Student: A histidine sits on the helical face of this target, with the binder's leucines gathered around it. The target is Group-specific protein from Paenibacillaceae, and the binder is a 94-residue minibinder.

Target: MEDLNNRYNRLVEKEDQLLEELETIETYVDGMLSYTHKEGDRFQMTMIEGILNAVFALESDRRQHLLHVRFEKAMLSCRLQKQV

Starting design: NEELRAEFRRLQQEITETAQEIMRLLMQLLQVRARKKEEKGTGTEEDDEEEDKLEFRLSQALKRFPQLREKLREVWAEMAKEMSAEAFERFDRA

Predicted structure:
């Protein structure tokens, strides 16, 4: 059986991964908008809009997952405090 | 807190709408600029005025977009703090 500390550490790793993914998404959205503003006549704008919409869907999914992970972390943290 | 979750959803929608507005303004800007190029670089006063209005609106949306994302992060952080407090309450009750 996996102990509570190992489960908690796996949730911390998942939390960190999700935060890194969200930061990457945020950075690319900002960069895409800035680059499209500067060089937009080089691109099919409806395709850029489609890419942004898909990226926002990914962002929403990651934020929902991160809330769940944080809730589970809090539950395990309570259990770990009571064990000591 | 339902108030925080409603604000989070409102901000997500507002961020998406602002990004769509940015893309619409960029498409309109490219159309104006293409018209000016077809006229051999001689823009009409109407096309120059339209381009200036579009650039101003675009500048405002581009400034607002990161402000909205910062506010979303703040609301999300408050939601996460409340979920931790809820977890402690559920554990004590069980």
């Amino acid at each position: 059986m996996e102990d509570l500390n190992n489960r908690y550490n796996r949730l911390v790793e998942k939390e960190d991964q999700l935060l890194e993914e969200l930061e990457t998404i945020e950075t690319y959205v900002d960069g895409m908008l800035s680059y499209t503003h500067k060089e937009g006549d080089r691109f099919q704008m409806t395709m850029i809009e489609g890419i942004l919409n898909a990226v926002f869907a990914l962002e929403s999914d990651r934020r929902q997952h991160l809330l769940h992970v944080r809730f589970e972390k809090a539950m395990l943290s309570c259990r770990l405090q009571k064990q000591v | 807190n339902e108030e925080l979750r409603a604000e989070f959803r409102r901000l997500q929608q507002e961020i998406t709408e602002t990004a769509q507005e940015i893309m619409r303004l960029l498409m309109q800007l490219l159309q104006v600029r293409a018209r000016k190029k077809e006229e051999k670089g001689t823009g009409t006063e109407e096309d120059d005025e339209e381009e200036d209005k579009l650039e101003f609106r675009l500048s405002q949306a581009l400034k607002r977009f990161p402000q909205l994302r910062e506010k979303l992060r703040e609301v999300w952080a408050e939601m996460a703090k409340e979920m931790s407090a809820e977890a402690f309450e559920r554990f004590d009750r069980a």

Tutor: That is the target's His37, near one end of a long site that mixes hydrophobic and charged residues. Every structure and binding outcome we discuss is computed, with nothing measured.

Student: What happens to binding with p.Arg69His in the binder's second helix?

Tutor: Predicted binding gets weaker. Arg69 rests against the target's Glu26 and forms a salt bridge with its Glu59. Histidine is shorter and mostly neutral, but this design has no reliable pose to show what changes.

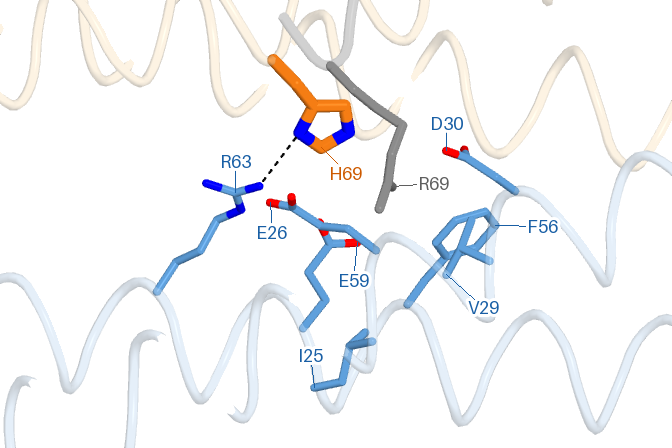
The p.Arg69His substitution, with the old side chain gray, the new one orange, and target residues including Glu26 and Glu59 blue. The close-ups each come from a single predicted structure, whose polar contacts are dashed; some don't hold up in repeat predictions, and the text doesn't count them.

Student: Does p.Leu62Gln, in the same helix, make it bind better?

Tutor: No, it is predicted to bind worse. Leucine's packing against the target's His37 gives way to a hydrogen bond, which may be poor compensation for lost nonpolar contact.

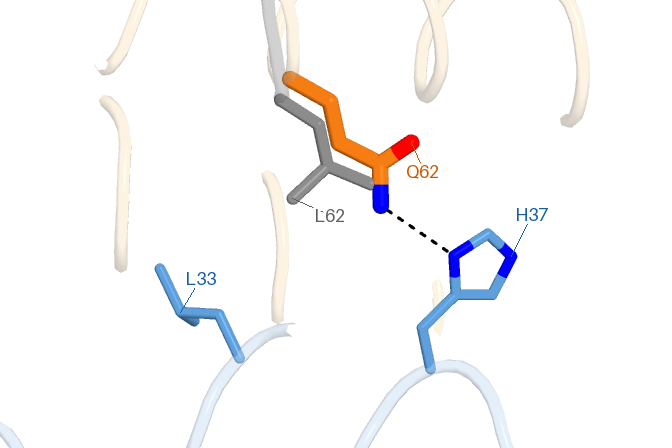
The p.Leu62Gln substitution beside target Leu33 and His37.

Student: True or false: p.Glu55His binds less tightly than the best design so far.

Tutor: True, as modelled. Glu55, in the second helix, hydrogen-bonds to the target's His37. Losing that bond could matter, but the new pose is too uncertain to tell.

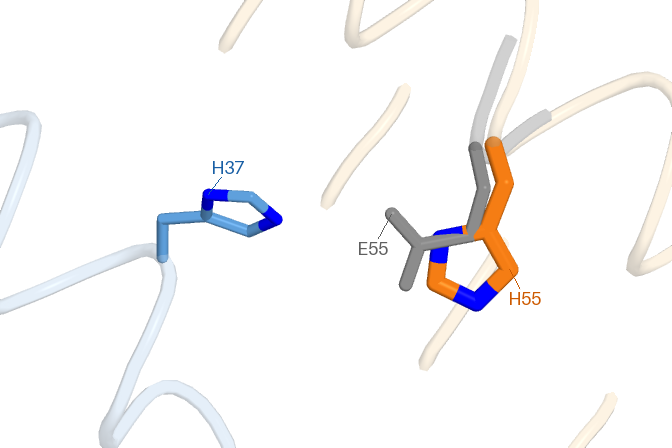
The p.Glu55His substitution beside target His37.

Student: Does p.Leu58Ile, a turn along, weaken or strengthen binding?

Tutor: Neither; predicted binding is steady. Both isomers lie against the target's His37, so either branching pattern seems acceptable. Leucine stays.

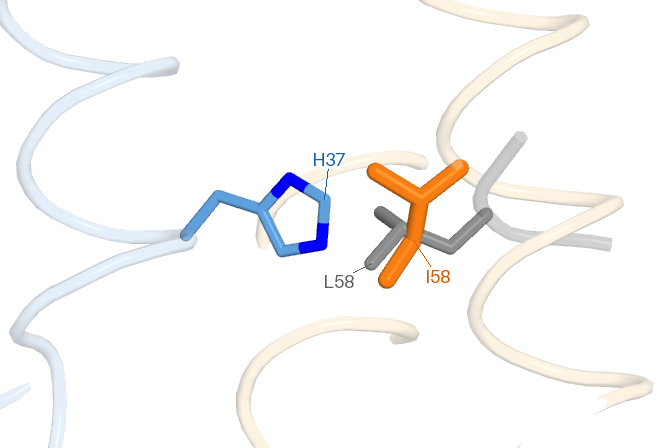
The p.Leu58Ile substitution beside target His37.

Student: How does p.Met23Tyr, in the first helix, change affinity?

Tutor: It is expected to lower it. Methionine nestles against the target's Ile48, Glu49 and Leu52. A rigid ring may be too bulky there, though no dependable pose confirms that. The starting design is still the best design so far.

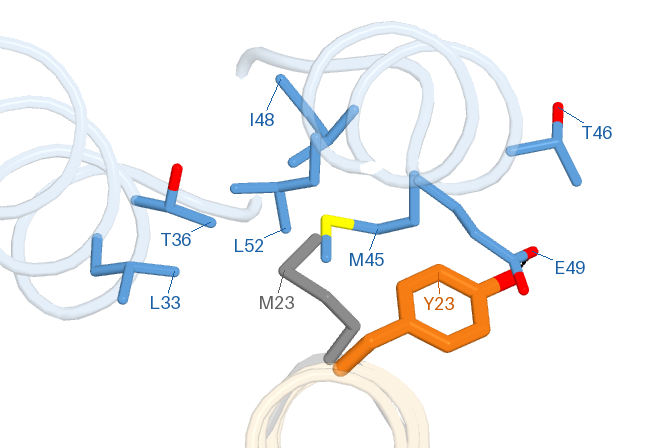
The p.Met23Tyr substitution near target Ile48, Glu49 and Leu52.

Student: What happens if we go with p.Trp76Glu in the second helix?

Tutor: Predicted binding improves greatly, making this the best design so far. Tryptophan spreads across the target's Arg63, Leu66, Leu67 and Arg70. Glutamate keeps only the Arg63 contact but adds a salt bridge to it, so a negative charge plausibly suits this basic patch better. Elsewhere, the binder's Arg33 and Arg69 gain hydrogen bonds to the target backbone at His37 and Glu26, respectively.

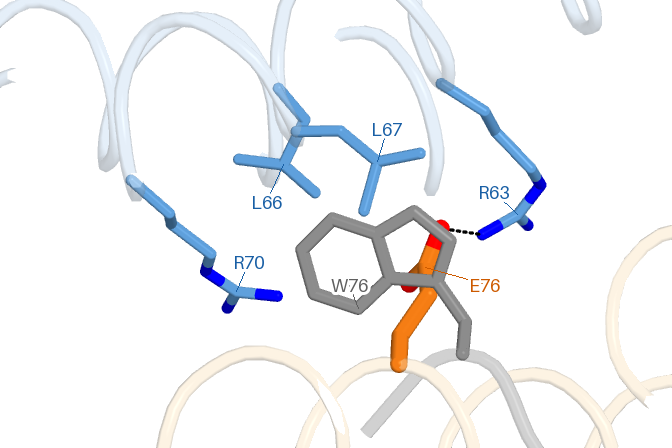
The p.Trp76Glu substitution with target Arg63, Leu66, Leu67 and Arg70.

Student: With Glu76 in place, does p.Arg69His improve binding?

Tutor: No, predicted binding stays about the same, and Arg69 is retained. Here arginine forms salt bridges with the target's Asp30 and Glu59; histidine gives those up but hydrogen-bonds to Glu59 and still touches Glu26. Since the same substitution hurts the starting design, the interface with Glu76 may be more forgiving.

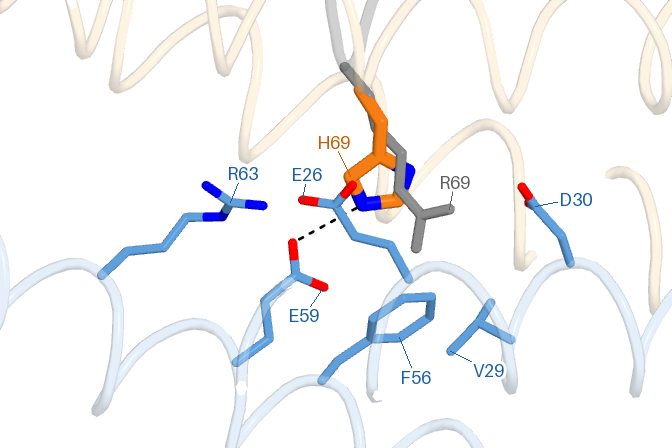
The p.Arg69His substitution near target Glu26, Asp30 and Glu59.

Student: True or false: p.Met83Phe, farther along that helix, loosens binding.

Tutor: False; it is predicted to bind more tightly and becomes the best design so far. Both side chains meet the target's Leu67, Arg70 and Phe71, but a stiffer aromatic ring may fit that surface better. Contacts also shift elsewhere, so the benefit need not be wholly local.

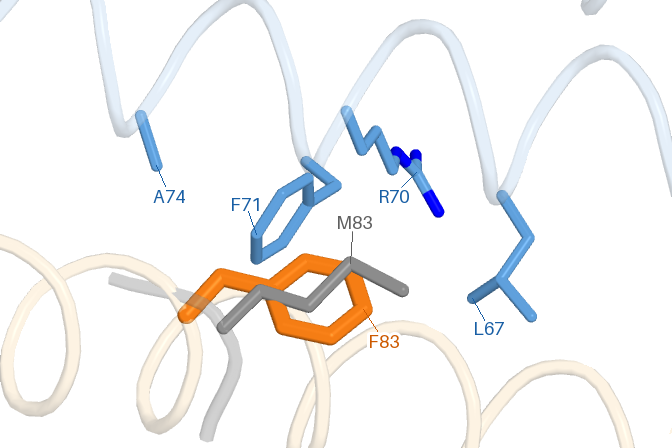
The p.Met83Phe substitution near target Leu67, Arg70 and Phe71.

Student: Does p.Leu29Val in the first helix weaken or strengthen binding?

Tutor: Neither, in the prediction. Both residues only graze the target's His37, so there is probably little to gain or lose. Leu29 stays.

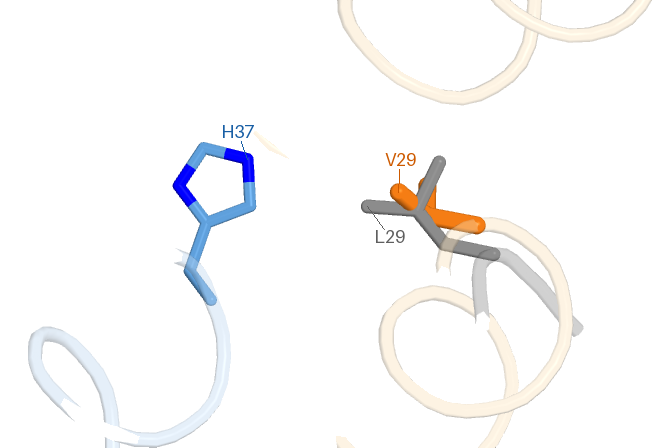
The p.Leu29Val substitution with target His37.

Student: How does p.Met79Ala in the second helix change affinity?

Tutor: It is expected to leave it about unchanged. Methionine leans on the target's Leu67, while alanine makes no lasting contact. The binder's Phe83 also covers Leu67, which may soften the loss. Met79 is kept.

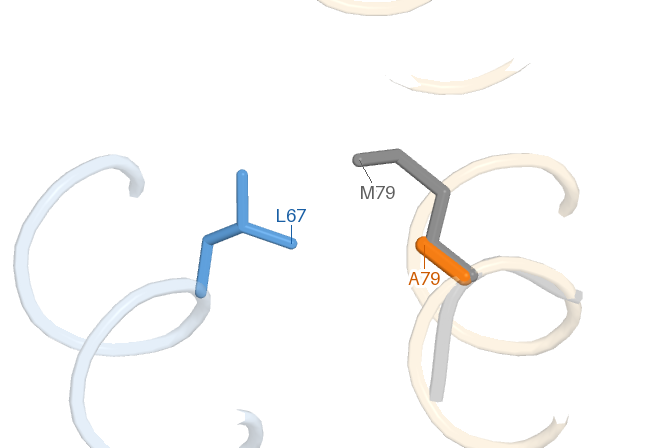
The p.Met79Ala substitution with target Leu67.

Student: What happens with p.Phe91Leu, near that helix's end?

Tutor: Very little; computed binding is similar, and Phe91 remains. Leucine loses the target's Lys82 but still reaches its Met75, Cys78 and Arg79, suggesting a smaller hydrophobic residue suffices.

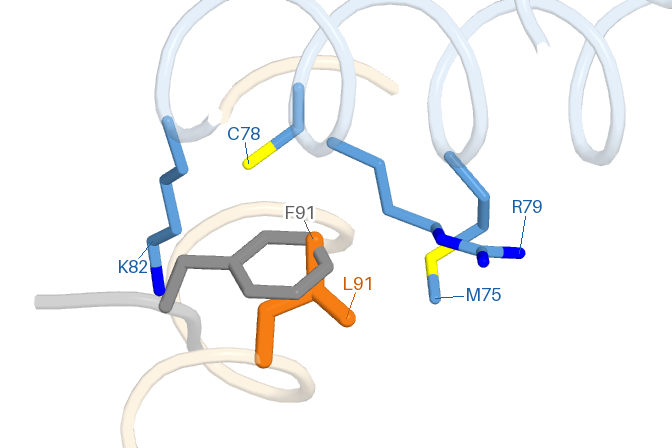
The p.Phe91Leu substitution with target Met75, Cys78, Arg79 and Lys82.

Student: Does p.Ile22Lys in the first helix make it bind better?

Tutor: No, predicted binding is far worse, so Ile22 stays. Either residue touches the target's Leu33, but lysine brings a charge to a hydrophobic contact, where shedding water is likely costly. The binder's Arg33 also loses its hydrogen bond to the target backbone, and its Met23 loses contact with the target's Phe56.

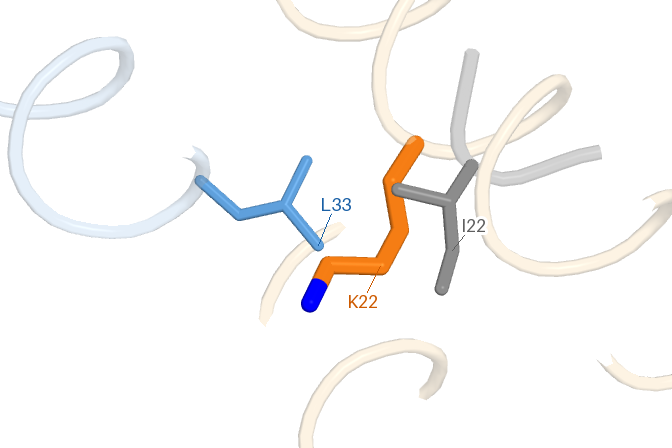
The p.Ile22Lys substitution beside target Leu33.

Student: True or false: p.Met23Ile binds less tightly than the best design so far.

Tutor: False; modelled binding is tighter, and this substitution is carried forward. Isoleucine meets the same target residues that methionine now does: Glu49, Leu52, Asn53 and Phe56. The binder's Met27 also gains contact with Glu49. A compact, less flexible side chain may settle more easily here, consistent with bulky tyrosine faring poorly.

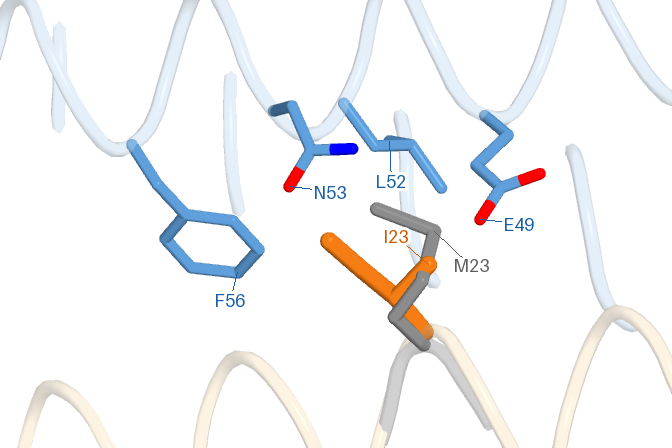
The p.Met23Ile substitution with target Glu49, Leu52, Asn53 and Phe56.

Student: Does p.Phe65Tyr in the second helix weaken or strengthen binding?

Tutor: Neither; predicted binding holds level, and Phe65 stays. The ring still lies against the target's Phe56, and the added hydroxyl hydrogen-bonds to its Glu59. That bond may merely replace bonds to water.

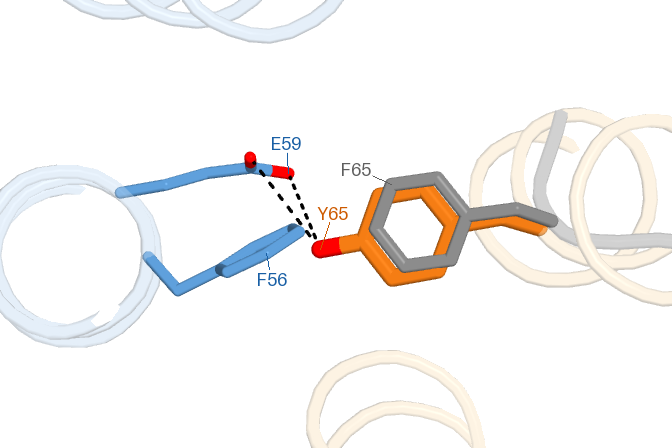
The p.Phe65Tyr substitution with target Phe56 and Glu59.

Student: How does p.Ala34Arg in the first helix change affinity?

Tutor: Predicted affinity hardly moves, so Ala34 is kept. Alanine has no stable contact, whereas arginine lies along the target's Asp41 and Met45 and hydrogen-bonds to its backbone at Asp41 and Phe43. The contacts don't explain the lack of gain.

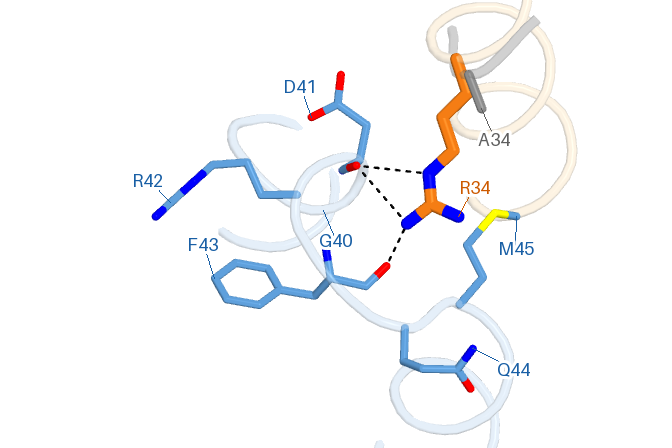
The p.Ala34Arg substitution near target Asp41, Phe43 and Met45.

Student: What happens with p.Arg90Ile in the second helix?

Tutor: Computed binding is roughly unchanged, and Arg90 stays. Arginine only brushes the target's Phe71 and Met75. Isoleucine settles against Met75, apparently too small an addition to matter.

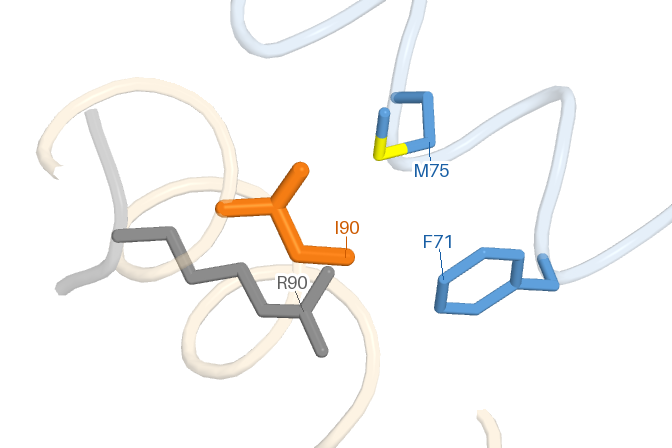
The p.Arg90Ile substitution with target Phe71 and Met75, the old binder overlaid on the new pose.

Student: Which design is best overall?

Tutor: The one combining p.Met23Ile, p.Trp76Glu and p.Met83Phe. It is predicted to bind far better than the start, with a confidently modelled interface.

Final design: NEELRAEFRRLQQEITETAQEIIRLLMQLLQVRARKKEEKGTGTEEDDEEEDKLEFRLSQALKRFPQLREKLREVEAEMAKEFSAEAFERFDRA

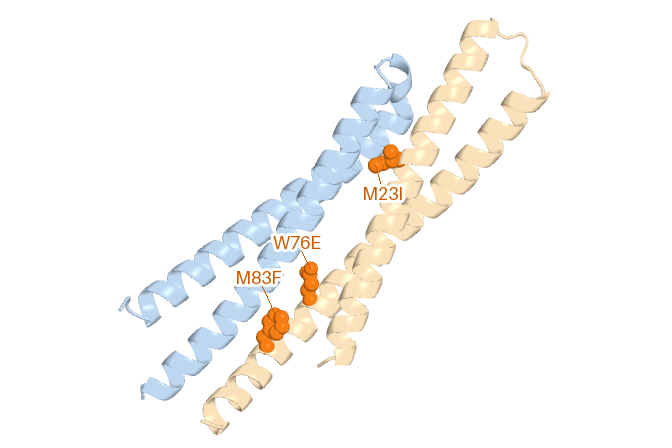
The final complex, with the target pale blue, the binder pale orange, and side chains that differ from the start as orange spheres.

Student: So what does this target want from a binder?

Tutor: The predictions favor hydrophobic contact along both binder helices, with charges matched to the target's. That means glutamate at binder position 76 facing the target's Arg63, an aromatic ring at 83 against its Leu67, Arg70 and Phe71, and a compact hydrophobic residue at 23 by its Leu52 and Phe56.

They also favor keeping the binder's Ile22 and Leu62 near the target's Leu33, and its Glu55 as a hydrogen-bond partner for the target's His37. Arginine at binder position 69 complements the target's Asp30 and Glu59, though its importance depends on the rest of the design. Binder positions 29, 34, 58, 65, 79, 90 and 91 tolerate the substitutions tried, and added contacts there bring no clear predicted gain. The predictions argue against tyrosine at 23, histidine at 55, glutamine at 62 and, above all, lysine at 22.